Reshaping a nanobody against the pyocin activator PrtN

The starting design is a nanobody modelled against the bacterial pyocin activator protein PrtN, which it meets with all three CDR loops and part of its framework. Every structure and outcome here is computed, so statements about binding are predictions, not measurements.

Target: MECTTLKTVFLLMAQYDARAVIPIEWVARDFFSHLTADNLVRKISAGAIALPLVRMEDSVRSAKGISLLDLAAYIDRRVEAARKECRQLTGQGGR

Starting nanobody: QVQLQESGGGLVQAGGSLRLSCKASGIILSDYYTTWYRQAPGKERELVALIDPDGETETVDSVKGRFTISRDNVQNTVYLEMNNLKPEDTAVYYCNALGSKTYVSYWGQGTQVTVSS

This is the structural model for those sequences.
Amino acid sequence: MECTTLKTVFLLMAQYDARAVIPIEWVARDFFSHLTADNLVRKISAGAIALPLVRMEDSVRSAKGISLLDLAAYIDRRVEAARKECRQLTGQGGR
Amino acid sequence: QVQLQESGGGLVQAGGSLRLSCKASGIILSDYYTTWYRQAPGKERELVALIDPDGETETVDSVKGRFTISRDNVQNTVYLEMNNLKPEDTAVYYCNALGSKTYVSYWGQGTQVTVSS
């Protein structure tokens, strides 16, 4: 597991009441509002979004979700990438 | 069989202190994200504090400086030390354990904390 800030885990646990696996519909609603749940699943399955997809069964119709901890790690990676871009664009990338 | 058992709740006057305990069996809490939640009458349950497997902690701003979460790995117990208690801290306090490598979380039964003015 790569670096995940405790603050992100803390906020997600507050939002989802310690739910270990967040339904994919909620992840789409809360973090991918430009996508439907089906489109989110397609992008994850194609490798375009680096999130492990949890399937409750071995069926394509299975209920699907995202581990709370994996979502936290994903958010942290996206935020860090955005911070690096911001520093590059503003010339504040010292040290 | 996994069990989380909270204890240490009770009735206390404002300004007082309590220490809640969450003792685990069936799991080793140092492998878990362990949290305290609370639920006051008529309100939604809210996260209060978290301790991660490495022992790093976070606390909600409303109780920062007054509440401290900690873990005793020998006793396999997580604590919530509550100081300078206020009537708005009155709630049922629940312990939760979320596995770092599993898709399961566990809840305790809760312990009542009542702070009188």
């Amino acid at each position: 597991m790569e670096c995940t800030t405790l603050k992100t885990v803390f906020l997600l646990m507050a939002q989802y009441d310690a739910r270990a696996v967040i339904p994919i519909e909620w992840v789409a609603r809360d973090f991918f509002s430009h996508l439907t749940a089906d489109n989110l699943v397609r992008k994850i399955s194609a490798g375009a979004i680096a999130l492990p997809l949890v399937r409750m069964e071995d069926s394509v119709r299975s209920a699907k979700g995202i581990s709370l901890l994996d979502l936290a790690a994903y958010i942290d990676r996206r935020v860090e990438a955005a911070r690096k871009e911001c520093r590059q664009l503003t010339g504040q990338g010292g040290r | 069989q996994v069990q989380l058992q909270e204890s240490g709740g009770g009735l206390v006057q404002a300004g007082g202190s309590l220490r809640l305990s969450c003792k685990a069996s069936g799991i080793i809490l140092s492998d878990y994200y362990t949290t305290w939640y609370r639920q006051a009458p008529g309100k939604e349950r809210e996260l209060v504090a978290l301790i991660d497997p490495d022992g790093e902690t976070e606390t909600v701003d409303s109780v920062k400086g007054r509440f401290t979460i900690s873990r005793d790995n020998v006793q396999n117990t997580v604590y919530l030390e509550m100081n300078n208690l206020k009537p708005e801290d009155t709630a049922v306090y629940y312990c939760n354990a979320l596995g770092s490598k599993t898709y399961v979380s566990y809840w305790g039964q809760g312990t009542q904390v009542t702070v009188s003015s």

Numbering runs sequentially along each chain, not by an antibody scheme. The binder's CDR1 and CDR2 lie against a helix carrying the target's L6, V9, F10 and M13. Its framework meets the loop at target D17 and A18, and its CDR3 reaches target A20, V21, V54 and L69. Each variant is built on, and compared with, the incumbent: the best design so far.

Binder T59, in CDR2, only grazes target F10. Does T59V weaken the predicted interaction?

Result: No, it is essentially unaffected, and the incumbent stays. Valine grazes F10 too, so swapping a hydroxyl for a methyl probably matters little this far out.

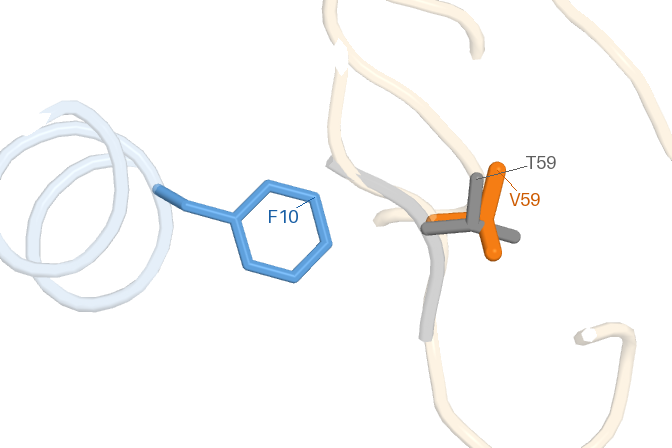
T59V beside target F10, with the old side chain gray, the new one orange and the target's residues blue. In every panel, a dashed line is a polar contact in that particular model; the description keeps to bonds found in a majority of the models.

Binder V104, in CDR3, brushes target A20. How does V104I affect the computed favourability of binding?

Result: It is about the same, and the substitution is dropped. The longer isoleucine still makes only glancing contact with A20.

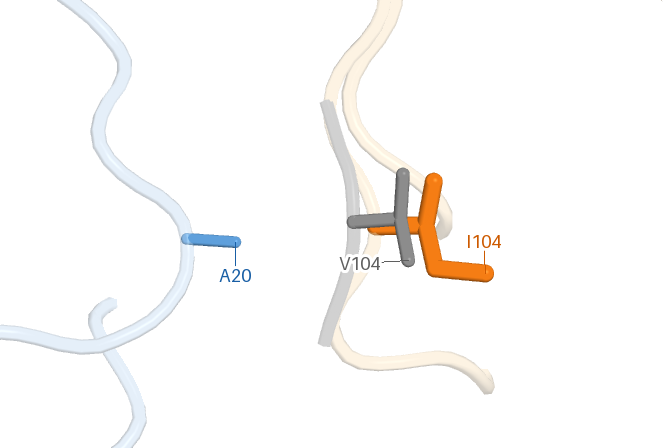
V104I beside target A20.

Binder E58, in CDR2, rests against target L6 and F10. Would E58M likely compromise the modelled hold on the target?

Result: Unlikely; the hold is predicted to tighten, and this variant becomes the incumbent. Methionine keeps both contacts and adds target K7, while binder V60 comes against F10. A charged carboxylate is costly to shield from water, so a nonpolar side chain plausibly suits this greasy patch better.

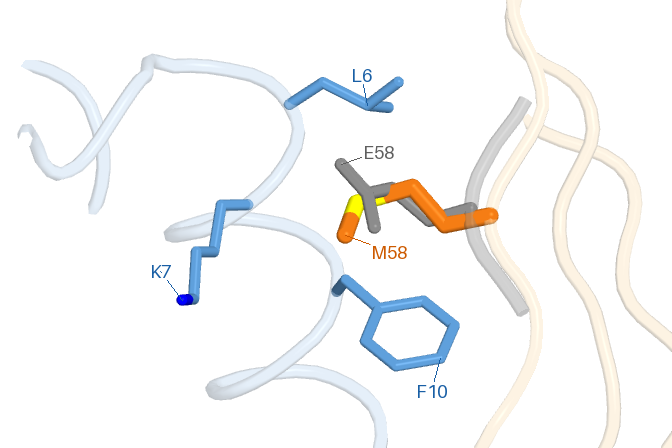
E58M with target L6, K7 and F10.

Binder L50, in CDR2, touches target L6 and F10, and binder L98, in CDR3, touches target M13, A20 and L69. Do L50M and L98W together improve predicted binding, or are they a liability?

Result: They are a serious predicted liability and are discarded. No reliable bound arrangement emerges. Tryptophan may be too bulky here, but the blame cannot be divided between the two.

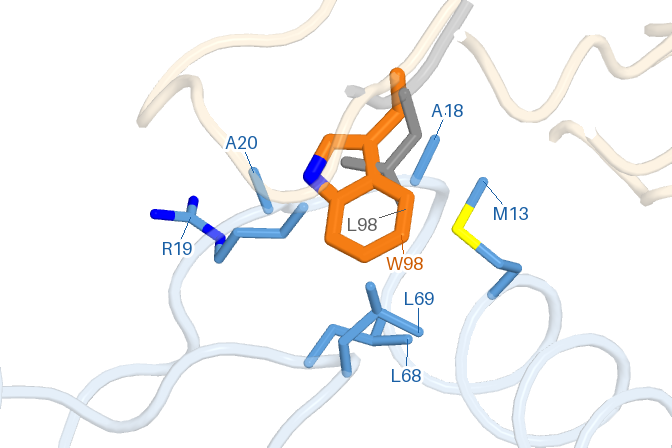
L98W with target M13, A18, R19, A20, L68 and L69.

True or false: L98Y alone, replacing that same leucine against target M13, A20 and L69, changes predicted binding very little.

Result: False; predicted binding deteriorates, and leucine stays. Tyrosine adds contacts with target A18 and L68 and hydrogen bonds to the backbone of A20 and L68. Binder Y33 gains target M13, but binder T35 loses it and binder N96 loses A18. The larger ring may disturb its neighbours more than its new bonds repay.

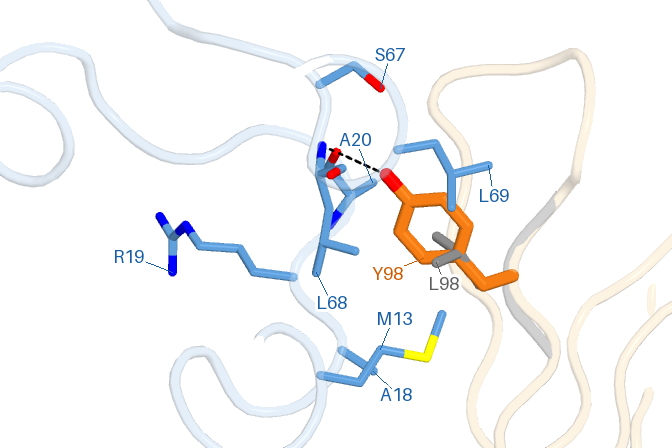
L98Y with target M13, A18, R19, A20, S67, L68 and L69.

Binder E56, in CDR2, skims target L6, while binder S105, in CDR3, hydrogen bonds to the backbone of target A18. Do E56R and S105R weaken the predicted interaction?

Result: Yes, they weaken it in the model, and neither is kept. R56 only skims target T4 and L6. R105 retains the hydrogen bond and lies against target A18, R19 and A20, but binder V60 and N96 lose their contacts with F10 and A18. Positive charge beside target R19 may be unwelcome, though neither substitution is tested alone.

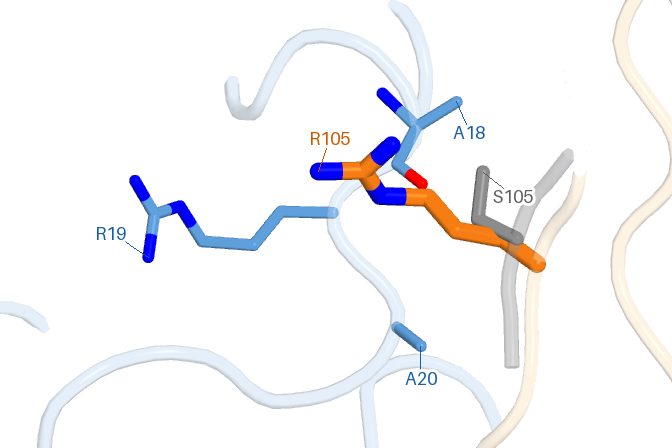
S105R with target A18, R19 and A20.

In CDR3, binder Y103 sits on target V21, V54 and S67, and V104 brushes A20. How do Y103L and V104A affect the computed favourability of binding?

Result: It goes up, and both enter the incumbent. Leucine keeps V21 and V54 but gives up S67, alanine still brushes A20, and binder Y33 firms up against target L6. An aliphatic side chain may fit the two valines better, but the gain belongs to the pair.

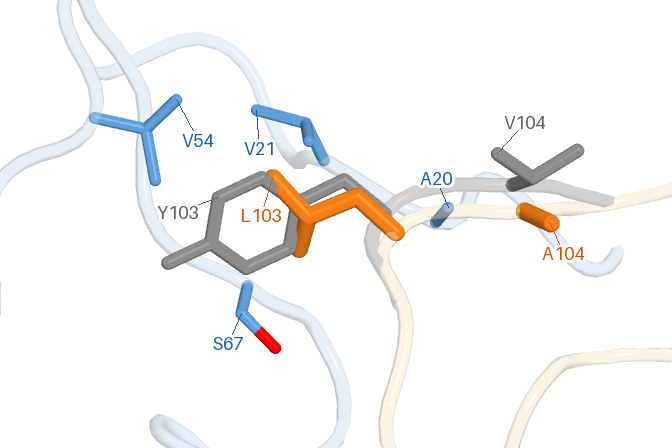
Y103L and V104A with target A20, V21, V54 and S67.

Binder K101, in CDR3, has no lasting contact with the target. Would K101T likely compromise the modelled hold?

Result: Unlikely; the predicted hold stays about the same, as does the incumbent. Threonine makes no lasting contact either, which suggests the position lies outside the interface.

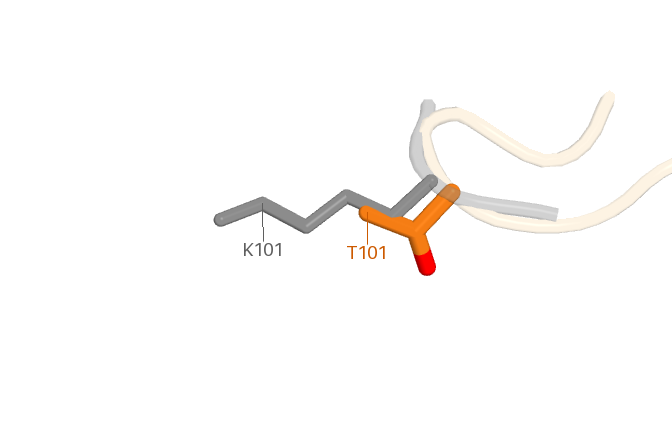
K101T, with no target residue close enough to draw.

Binder Y33, in CDR1, lies against target L6, V9 and L69. Does Y33R improve predicted binding, or is it a liability?

Result: It is a severe predicted liability and is rejected. The model finds no convincing placement for the binder. Arginine would bring charge into a hydrocarbon patch while removing the ring that covers it, a likely cause.

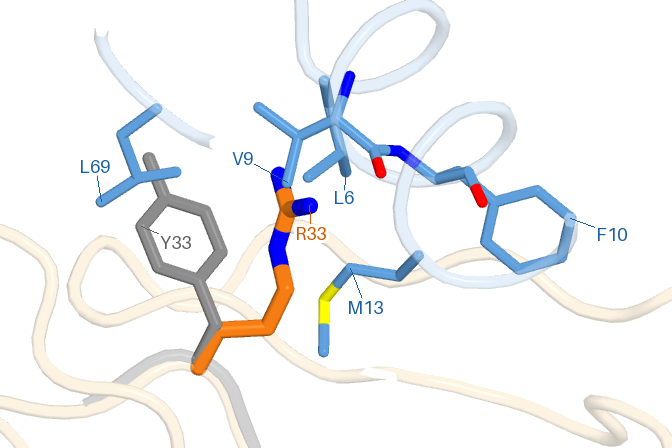
Y33R, laid onto the earlier design's pose, with target L6, V9, F10, M13 and L69.

True or false: Y33M, replacing the same tyrosine on target L6, V9 and L69, changes predicted binding very little.

Result: False; predicted binding deteriorates sharply, again without a trustworthy pose, and tyrosine stays. Being nonpolar seems insufficient here: a flexible chain may be a poor stand-in for a broad, rigid ring.

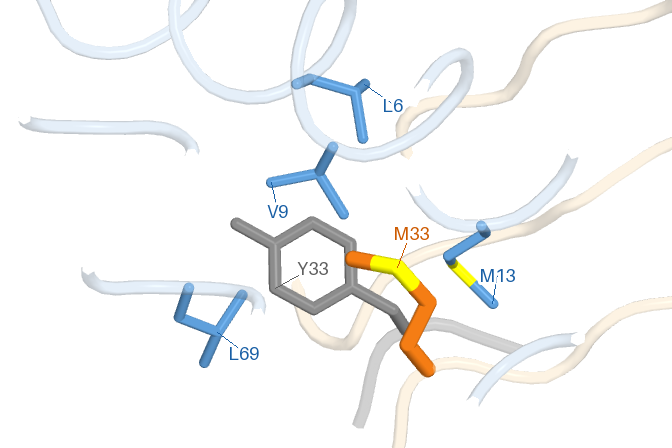
Y33M with target L6, V9, M13 and L69.

In the incumbent, Y33 covers target L6, V9 and L69, and L98 touches target M13 and A20. Do Y33R and L98T together weaken the predicted interaction?

Result: Yes, they weaken it greatly in the model and are dropped. The binder's placement is once more uncertain. Y33R does this on its own, so all we learn about L98T is that it offers no rescue.

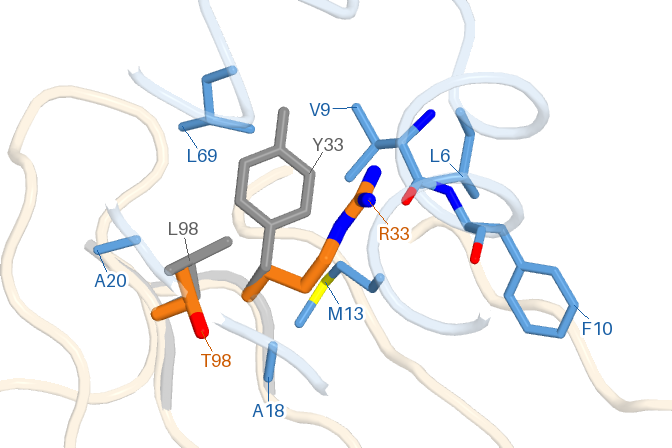
Y33R and L98T, laid onto the earlier design's pose, with target L6, V9, F10, M13, A18, A20 and L69.

How does Y33V, at that same contact with target L6, V9 and L69, affect the computed favourability of binding?

Result: It goes down, and the incumbent stands. Valine reaches only L69, and target M13 gains binder L47 while losing T35. Valine is probably too short to span the patch as tyrosine does. The contacts do not explain why it fares less badly than methionine.

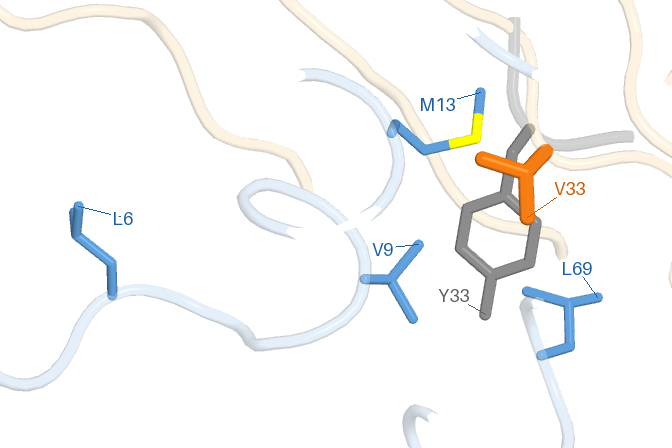
Y33V with target L6, V9, M13 and L69.

Binder G99, in CDR3, just grazes target L69. Would G99W likely compromise the modelled hold?

Result: Yes, the predicted hold is badly compromised, and glycine stays. Tryptophan finds no stable contact, and binder Y33 loses target L6. The loop may need glycine's small size or backbone freedom, though the contacts alone hardly account for so large a drop.

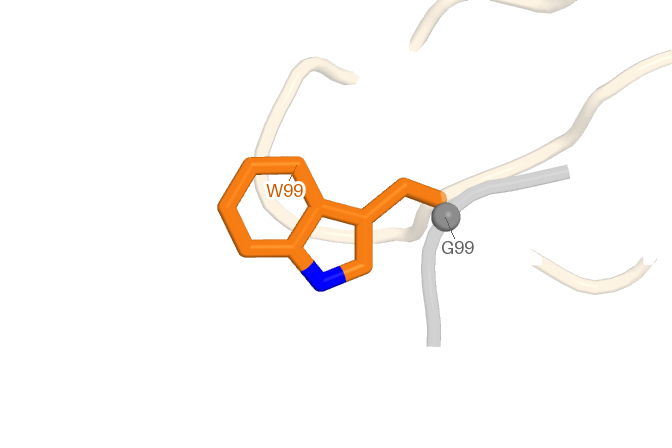
G99W, with no target residue close enough to draw.

Binder L103, in CDR3, rests on target V21 and V54. Does L103R improve predicted binding, or is it a liability?

Result: It is a predicted liability and is not kept. Arginine touches the same valines, so the difference probably lies in chemistry: they offer its charge nothing to pair with.

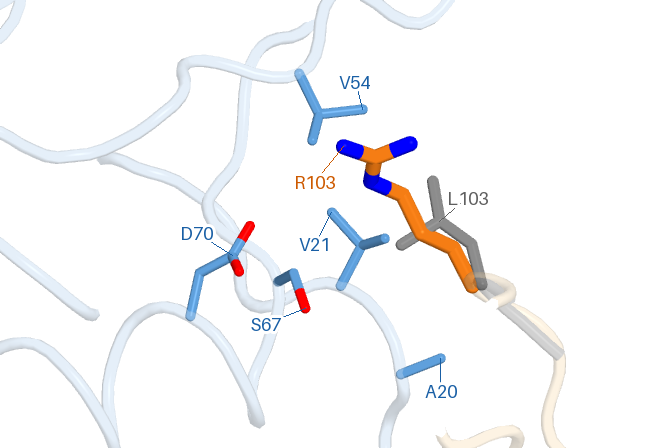
L103R with target A20, V21, V54, S67 and D70.

Binder M58, in CDR2, contacts target L6, K7 and F10. True or false: M58I changes predicted binding very little.

Result: True; the prediction barely moves, and methionine stays. Isoleucine touches the same residues, and binder L47 picks up target M13. Nonpolar character seems to matter more here than exact shape.

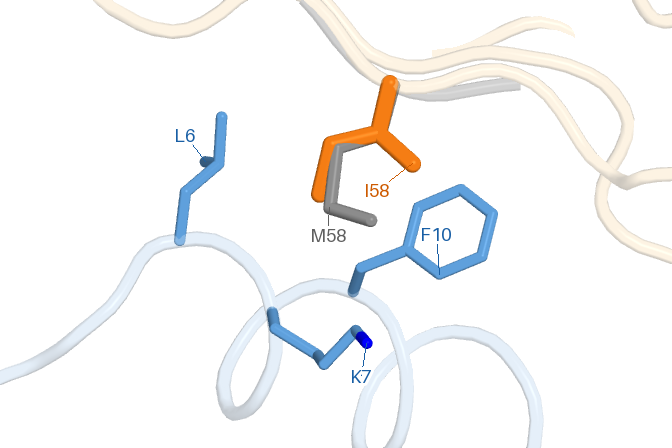
M58I with target L6, K7 and F10.

In CDR2, binder L50 touches target L6 and F10, and D52 touches L6. Do L50A and D52L weaken the predicted interaction?

Result: Yes, the modelled interaction weakens, and both are discarded. Alanine keeps only F10, and L52 has no lasting contact. Binder L47 gains target M13, but binder Y33, T35 and N96 lose L6, M13 and A18 respectively. Uncovering L6 is a plausible cause, and either substitution could contribute.

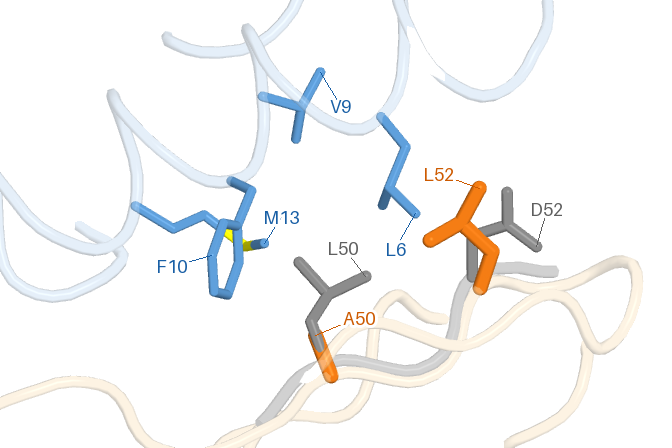
L50A and D52L with target L6, V9, F10 and M13.

Binder T35, in CDR1, presses against target M13. How does T35A affect the computed favourability of binding?

Result: It goes up, and this variant takes over as incumbent. Alanine hardly touches M13, but binder L47 and L50 now both reach it, and L50 adds target V9, although binder N96 loses A18. Trimming the branched, polar threonine seems to let the helix settle against the leucines.

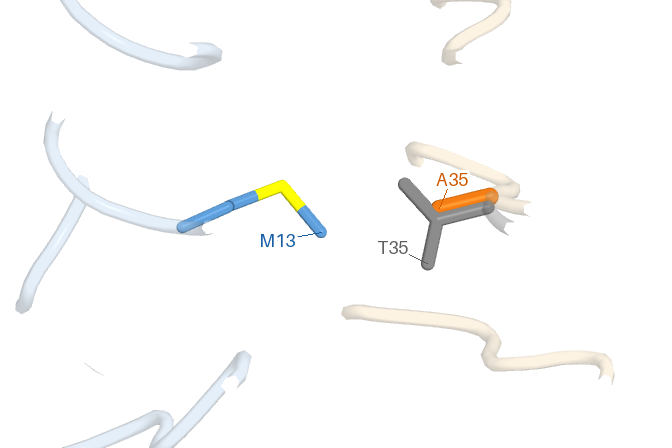
T35A beside target M13.

Binder L50, in CDR2, now spans target L6, V9, F10 and M13. Would L50V likely compromise the modelled hold?

Result: Yes, the predicted hold loosens, and leucine stays. Valine keeps only F10 and M13, and binder L47 loses both. Binder Y33 picks them up, and binder D52 trades target L6 for a salt bridge with K7, apparently without making up for leucine's reach.

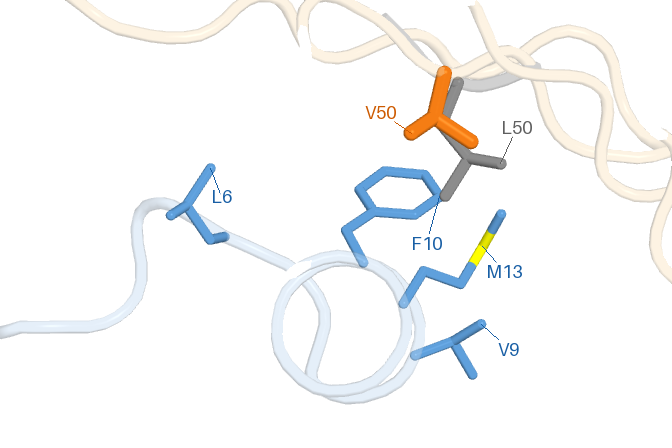
L50V with target L6, V9, F10 and M13.

The best design carries E58M, Y103L, V104A and T35A. It is predicted to bind far better than the start, with a confidently modelled interface.

Final nanobody: QVQLQESGGGLVQAGGSLRLSCKASGIILSDYYTAWYRQAPGKERELVALIDPDGETMTVDSVKGRFTISRDNVQNTVYLEMNNLKPEDTAVYYCNALGSKTLASYWGQGTQVTVSS

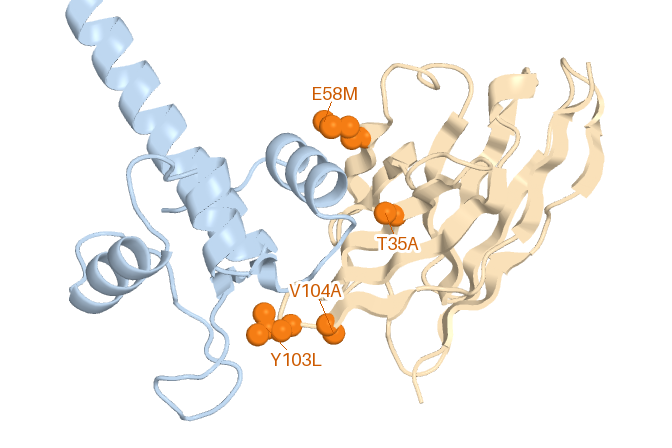
The final complex, with the target pale blue, the binder pale orange and the side chains that differ from the start as orange spheres.

The predictions favour a close, nonpolar fit over the target's L6, V9, F10 and M13. On the binder, that means tyrosine at 33, leucine at 50, methionine or isoleucine at 58, and a small alanine at 35 that appears to make room for L47 and L50. In CDR3 they favour leucine at 98 against target M13 and A20, glycine at 99, and leucine at 103 on target V21 and V54, paired with alanine at 104.

Around target D17 and A18, the design keeps a salt bridge from binder R45, hydrogen bonds to the target backbone from Y37 and S105, and packing from W107, though none is tested alone. The swaps at binder 59 and 101 make little predicted difference. The predictions argue against charge on the nonpolar patches, large rings at 98 or 99, and shorter side chains at 33 or 50. Extra contacts, even hydrogen bonds, do not reliably bring better predicted binding.